# Mutating an antibody against a BclA C-terminal domain protein

Target, a BclA C-terminal domain-containing protein from Eubacteriales: MANGTQITLKPGYYLVSYHVSVYLRSAGFMQVTPSYNGAPHLELGIYSRTSEASTVGGSNTIVISVPSDTNFTLTYNSNAMSVEGAATVSVVKLQA

Starting antibody Fv: VH: QVQLLQGGAGLLKPSETLSLTCAVYGGSYYFVYWSWIRQPPGKGLEWIGEIELYGYPLYNPSLESRISISVDTSKNQVFLRVRFVTAADTAVYFCSGKLWSYDSDSKKNIWGQGTMVTVSS VL: DIVMTQSPLSLPVTPGEPASISCRSSQSLDFKDFSVGPVWYLQKPGQAPHLLIYLDPPDPSGVPGRFSGSGSGTDFTLKISRVEVEDVGVYYCMQSLKLPKTFGQGTKLEIK

Antibody residues are marked HC (heavy chain) or LC (light chain); unmarked residues are the target's. Numbering runs sequentially along each chain.

The HC initially covers strand residues F29, T33, Y47, R49, T75 and N77, plus loop residues P40, L42 and N79. The LC meets Y23, R25, A27 and M81. All structures and binding effects here are computed, and none has been tested experimentally.

Each design is compared with the parent sequence, the best so far.

## Design 1

Q: HC Y30 in CDR-H1 rests on P40 and L42, while HC Y56 in CDR-H2 lies against R49 and makes a backbone hydrogen bond with it. What do HC Y30D and HC Y56V do?

A: Computed binding is about unchanged, so the parent sequence stays. HC D30 retains L42, and HC V56 touches R49 without the bond. New hydrogen bonds from LC Y54 to the N79 and A80 backbone may offset the losses.

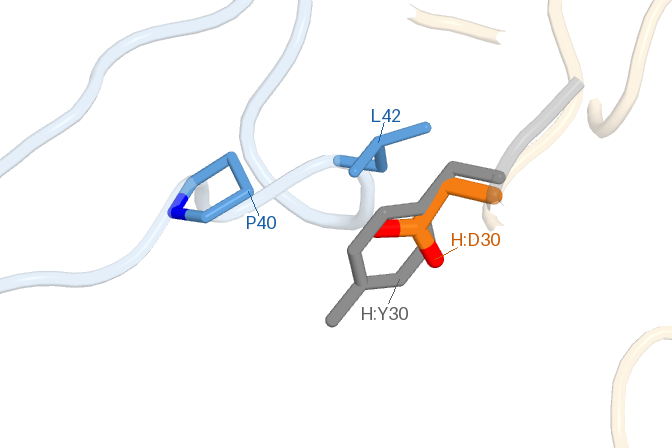
HC Y30D near P40 and L42, with the old side chain gray, the new one orange and target residues blue. Dashes in these pictures mark polar contacts in a single prediction; only those that persist from model to model count as bonds in the text.

## Design 2

Q: HC W100 in CDR-H3 hydrogen-bonds to T33 and covers P40, L42 and T75; LC F34 in CDR-L1 leans on R25. How do HC W100A and LC F34G fare?

A: The pair is expected to reduce affinity. HC A100 only grazes N77, and LC G34 hardly reaches R25. Alanine can neither fill tryptophan's space nor form side-chain hydrogen bonds, a plausible cause, though neither mutation is isolated.

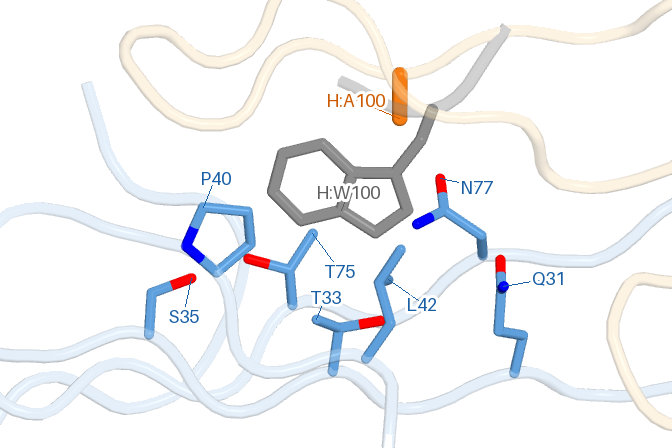
HC W100A with T33, P40, L42, T75 and N77.

## Design 3

Q: LC F34 contacts R25, and LC S96 in CDR-L3 brushes S26. What follows from LC F34L and LC S96G?

A: The design scores level with the parent sequence and is set aside. LC L34 still lies against R25, and LC G96 skims S26 and A27. An aromatic ring seems unnecessary at LC 34.

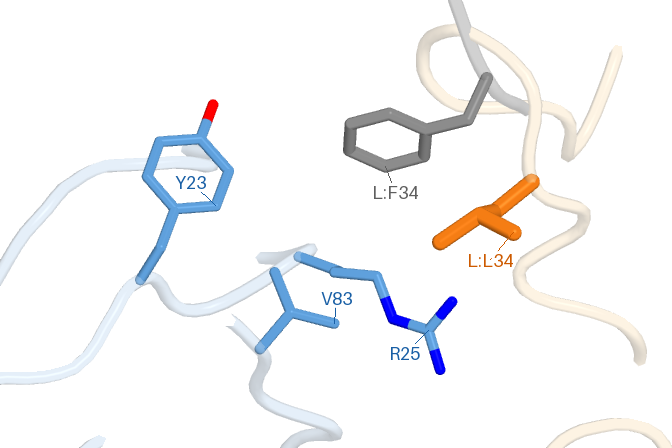
LC F34L beside Y23, R25 and V83.

## Design 4

Q: HC W100 spans T33, P40, L42 and T75, while LC L97 in CDR-L3 lightly touches R25, S26 and A27. What about HC W100R with LC L97G?

A: This is expected to be a far weaker binder. It cannot be placed reliably on the target, so contacts offer no explanation. A charge may suit this uncharged patch poorly, or glycine may loosen CDR-L3.

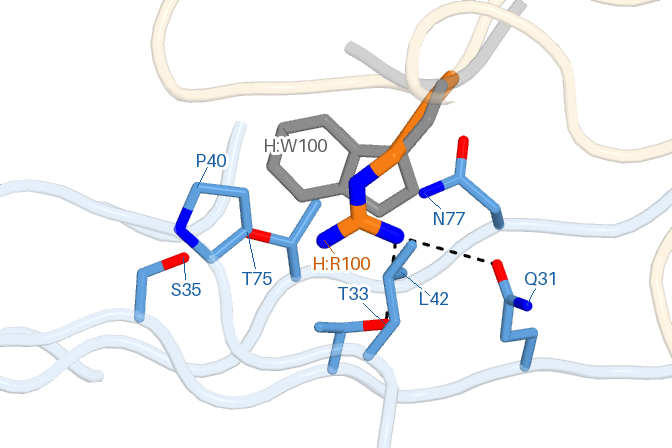
HC W100R with T33, P40, L42, T75 and N77.

## Design 5

Q: HC S101 in CDR-H3 grazes T75 and N77, and LC F34 sits against R25. How do HC S101G and LC F34S compare?

A: Predicted affinity holds steady, and the parent sequence remains. HC G101 has no lasting contact, while LC S34 hydrogen-bonds to R25. Arginine offers both a greasy stem and a polar tip, which may explain why different side chains serve here.

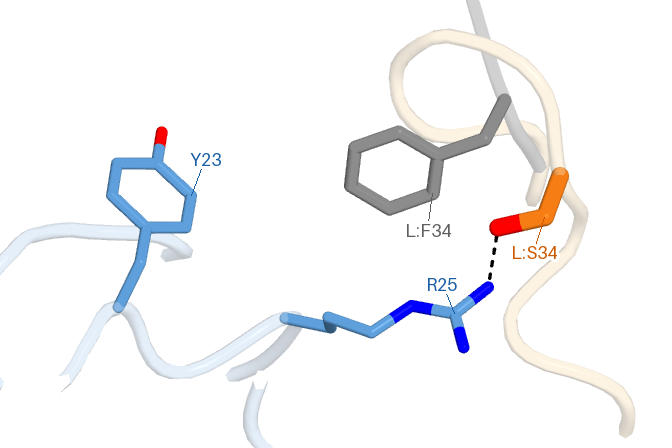
LC F34S near Y23 and R25.

## Design 6

Q: In CDR-H2, HC Y54 rests on Y47 and HC G55 just reaches R49. What happens with HC Y54W and HC G55R?

A: Computed binding goes down. Both new residues contact and hydrogen-bond to Y47, HC R55 through the target's backbone, but HC Y56 loses its packing against R49. Added bulk, or a positive charge near R49, may outweigh the new bonds.

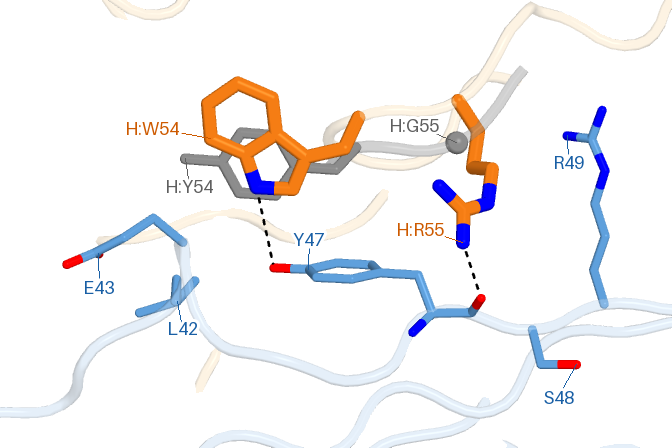
HC Y54W and HC G55R around Y47 and R49.

## Design 7

Q: HC V32 in CDR-H1 contacts N77, and HC Y102 in CDR-H3 skims S35, A39, P40 and T75. What do HC V32L and HC Y102L bring?

A: The design scores below the parent sequence. HC L32 keeps N77 and HC L102 settles on P40, so the contacts do not explain the drop. Leucine could be too large at HC 32, or a poor substitute for the ring at HC 102.

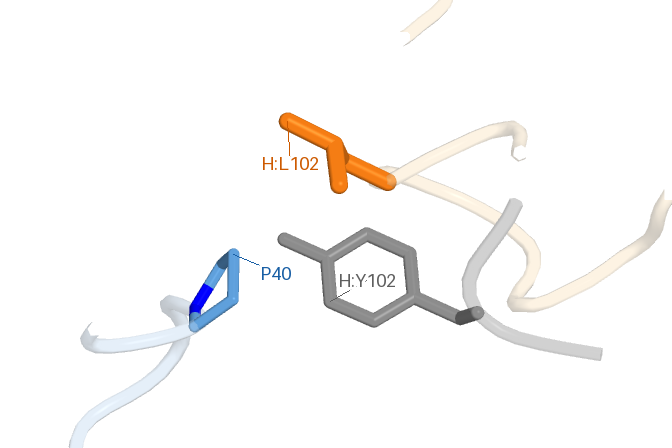
HC Y102L near P40, with the old binder laid onto the new pose.

## Design 8

Q: LC K98 in CDR-L3 has no stable contact with the target. What is the effect of LC K98Q?

A: Expected affinity is much the same, and the mutation is not kept. LC Q98 also stays clear of the target, so the charge probably matters little. Neighboring LC L99 loses A27 at no evident cost.

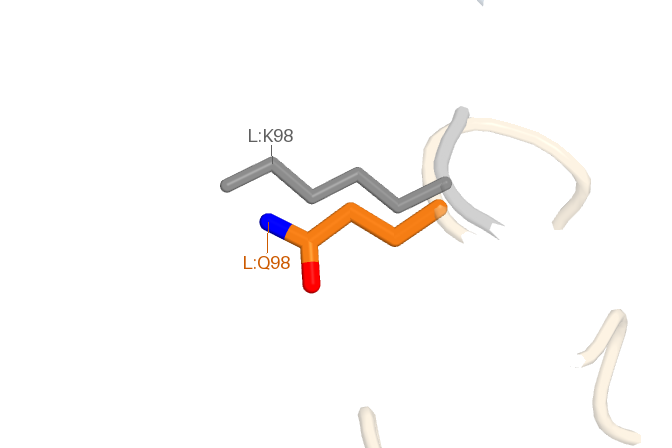
LC K98Q, with the old binder laid onto the new pose and no target residue close enough to draw.

## Design 9

Q: HC L58 in CDR-H2 touches R49, and HC W100 bonds to T33 while covering P40, L42 and T75. How do HC L58Y and HC W100Q perform?

A: Together they are expected to enhance affinity, and both enter the parent sequence. HC Y58 lies on G28 and F29, where glycine leaves room for a ring. HC Q100 keeps T75 and hydrogen-bonds to N77, as does HC K107, while HC Y30 takes over the T33 bond. Glutamine's neutral amide plausibly suits these polar strands, but either mutation could drive the gain.

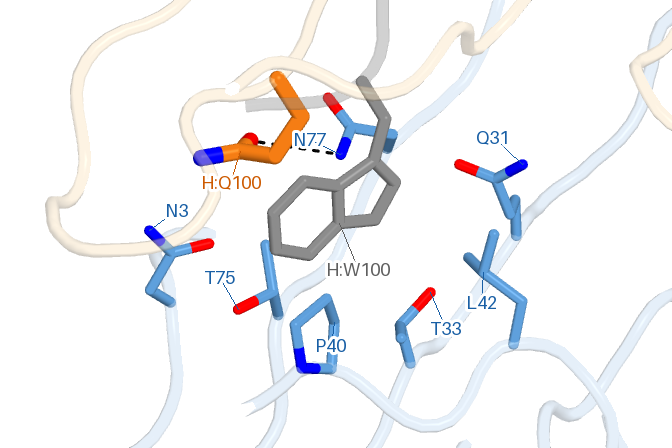
HC W100Q among Q31, T33, T75 and N77.

## Design 10

Q: HC E52 in CDR-H2 now contacts F29 and forms a salt bridge with R49. What does HC E52D do?

A: It is expected to be a weaker binder. HC D52 keeps F29 and hydrogen-bonds to Y47, but the salt bridge disappears, as does the bond from HC Y30 to T33. Aspartate has the same charge but is probably too short to pair with R49.

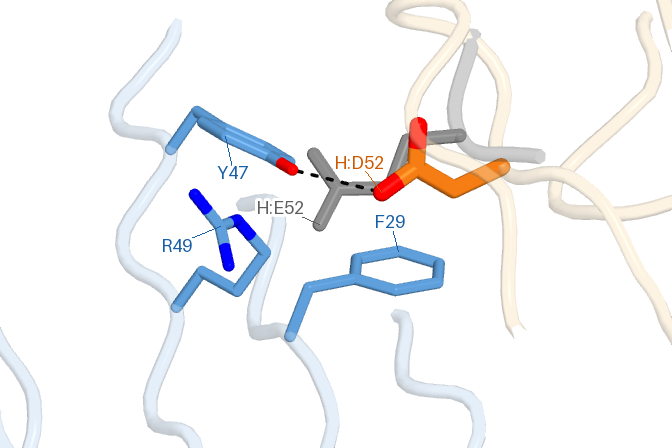
HC E52D with F29, Y47 and R49.

## Design 11

Q: HC V32 sits against F29 and N77, and HC Q100 touches T75 and bonds to N77. What comes of HC V32W and HC Q100T?

A: Computed binding goes down sharply. HC W32 spreads onto Q31 and S78, while HC T100 keeps the N77 bond but loses T75. Hydrogen bonds from HC Y30 to T33 and HC K98 to the S78 backbone vanish, although others form. Tryptophan may crowd the interface, and threonine may lack reach.

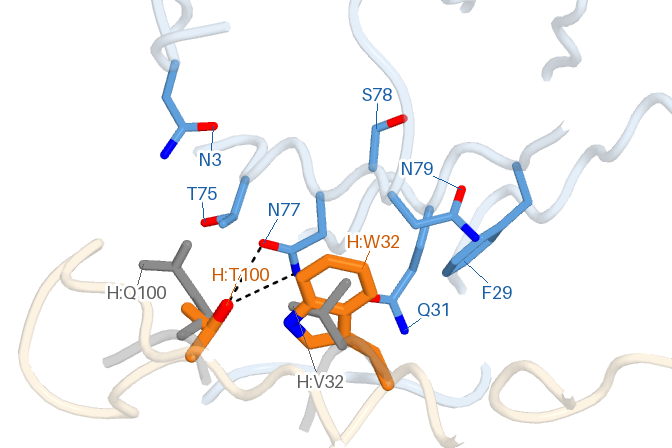
HC V32W and HC Q100T near F29, Q31, T75, N77 and S78.

## Design 12

Q: HC Y102 now rests on P40. How does HC Y102W fare?

A: It scores above the parent sequence and is carried forward. HC W102 covers both A39 and P40, suggesting that a broader ring suits this nonpolar stretch of loop. LC contacts also shift: LC F31 trades A53 for V83, and LC F34 leaves R25.

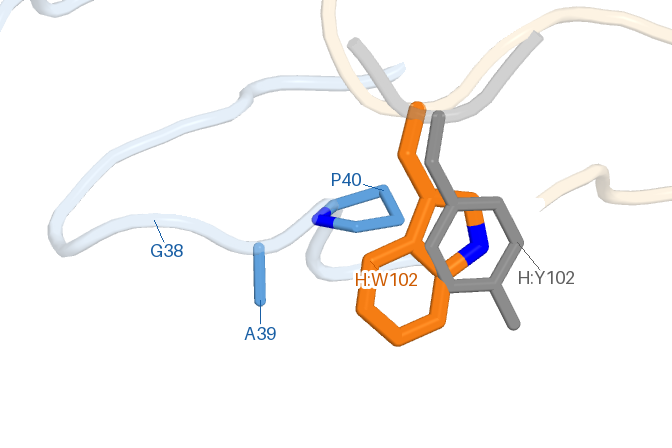
HC Y102W beside G38, A39 and P40.

## Design 13

Q: HC E52 still contacts F29 and pairs with R49. What does HC E52D do alongside HC W102?

A: The mutation is again expected to reduce affinity. HC D52 bonds to Y47 and gives up the salt bridge, while HC W102 loses A39. The repeat supports a need for glutamate's length.

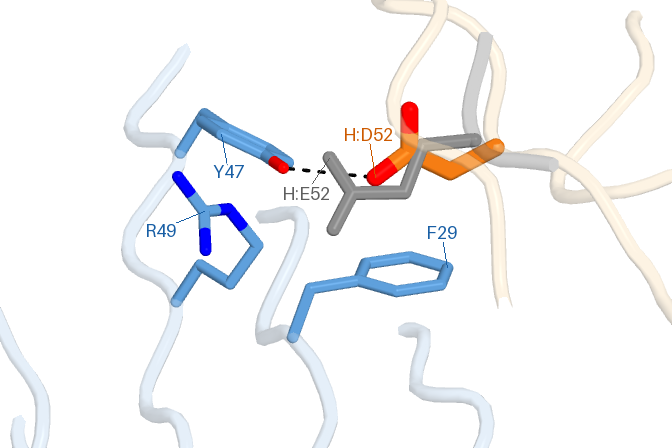
HC E52D near F29, Y47 and R49.

## Design 14

Q: HC W102 covers A39 and P40, and LC F31 in CDR-L1 contacts Y23, R25 and V83. What follows from HC W102Y and LC F31Y?

A: The design scores far below the parent sequence. HC Y102 retains only P40, and LC Y31 hydrogen-bonds to Y23 but leaves R25 and V83. HC bonds to T33 and with R49's neighbors on the strands rearrange too. Undoing design 12 probably contributes, though LC F31Y may share the cost.

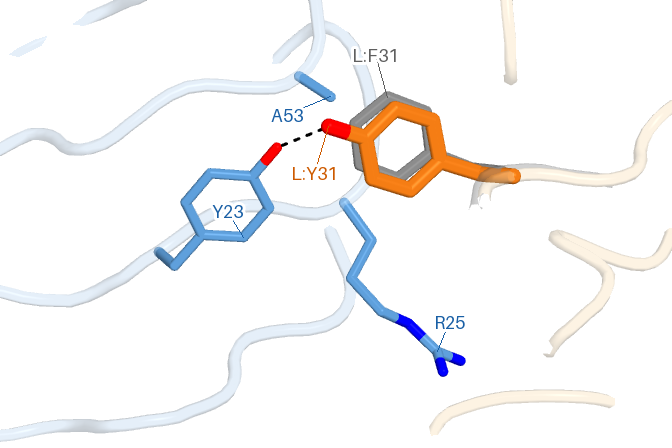
LC F31Y with Y23, R25 and A53, with the old binder laid onto the new pose.

## Design 15

Q: In CDR-L1, LC F31 touches Y23, R25 and V83, and LC V36 touches M81. What about LC F31Y with LC V36D?

A: This is expected to be a stronger binder, and both mutations are kept. LC Y31 preserves the ring's contacts and adds a hydrogen bond to E84, while LC D36 stays on M81. The LC L29 and LC D30 backbones bond to R25, and LC K101 to the N79 backbone. The added hydroxyl plausibly helps, but design 14 suggests that this depends on the surrounding residues.

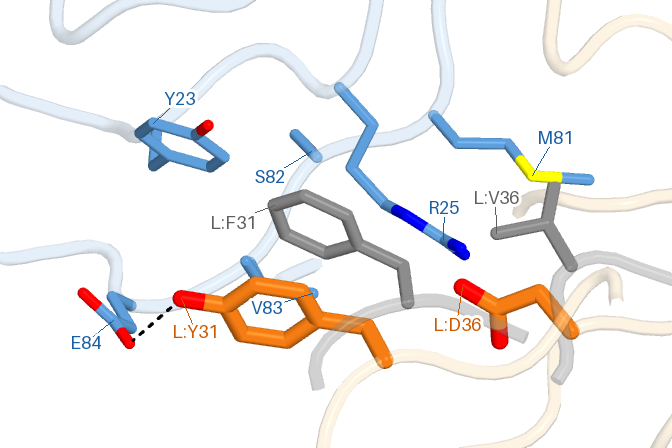
LC F31Y and LC V36D among Y23, R25, M81, V83 and E84.

## What the target wants

Design 15 is the best overall, scoring far above the start with a confidently modeled interface. It carries HC L58Y, HC W100Q, HC Y102W, LC F31Y and LC V36D.

Final sequence: VH: QVQLLQGGAGLLKPSETLSLTCAVYGGSYYFVYWSWIRQPPGKGLEWIGEIELYGYPYYNPSLESRISISVDTSKNQVFLRVRFVTAADTAVYFCSGKLQSWDSDSKKNIWGQGTMVTVSS VL: DIVMTQSPLSLPVTPGEPASISCRSSQSLDYKDFSDGPVWYLQKPGQAPHLLIYLDPPDPSGVPGRFSGSGSGTDFTLKISRVEVEDVGVYYCMQSLKLPKTFGQGTKLEIK

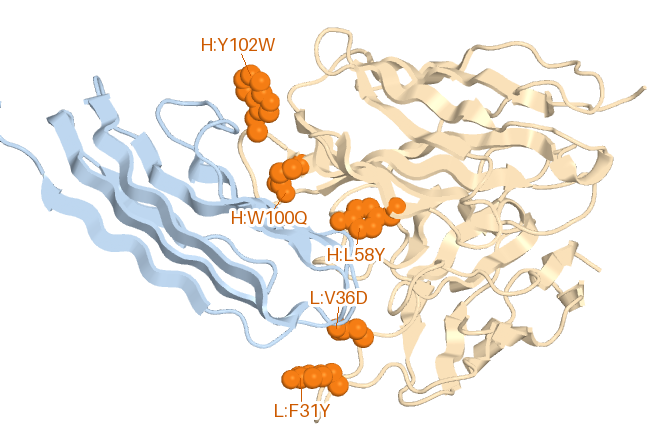
The final complex, with the target pale blue, the binder pale orange and side chains that differ from the start as orange spheres.

The predictions most clearly favor glutamate at HC 52, long enough to reach R49, and tryptophan at HC 102 over A39 and P40. They also favor two pairs: tyrosine at HC 58 on G28 and F29 with glutamine at HC 100 by T75 and N77, and tyrosine at LC 31 reaching E84 with aspartate at LC 36. HC Y30, HC K98 and HC K107 add hydrogen bonds to the strands, while LC 34 and LC 98 appear tolerant.

The predictions argue against shortening HC 52. Less certainly, since these mutations come in pairs, they disfavor enlarging HC V32, adding bulk at HC 54 and HC 55, and placing alanine, threonine or arginine at HC 100.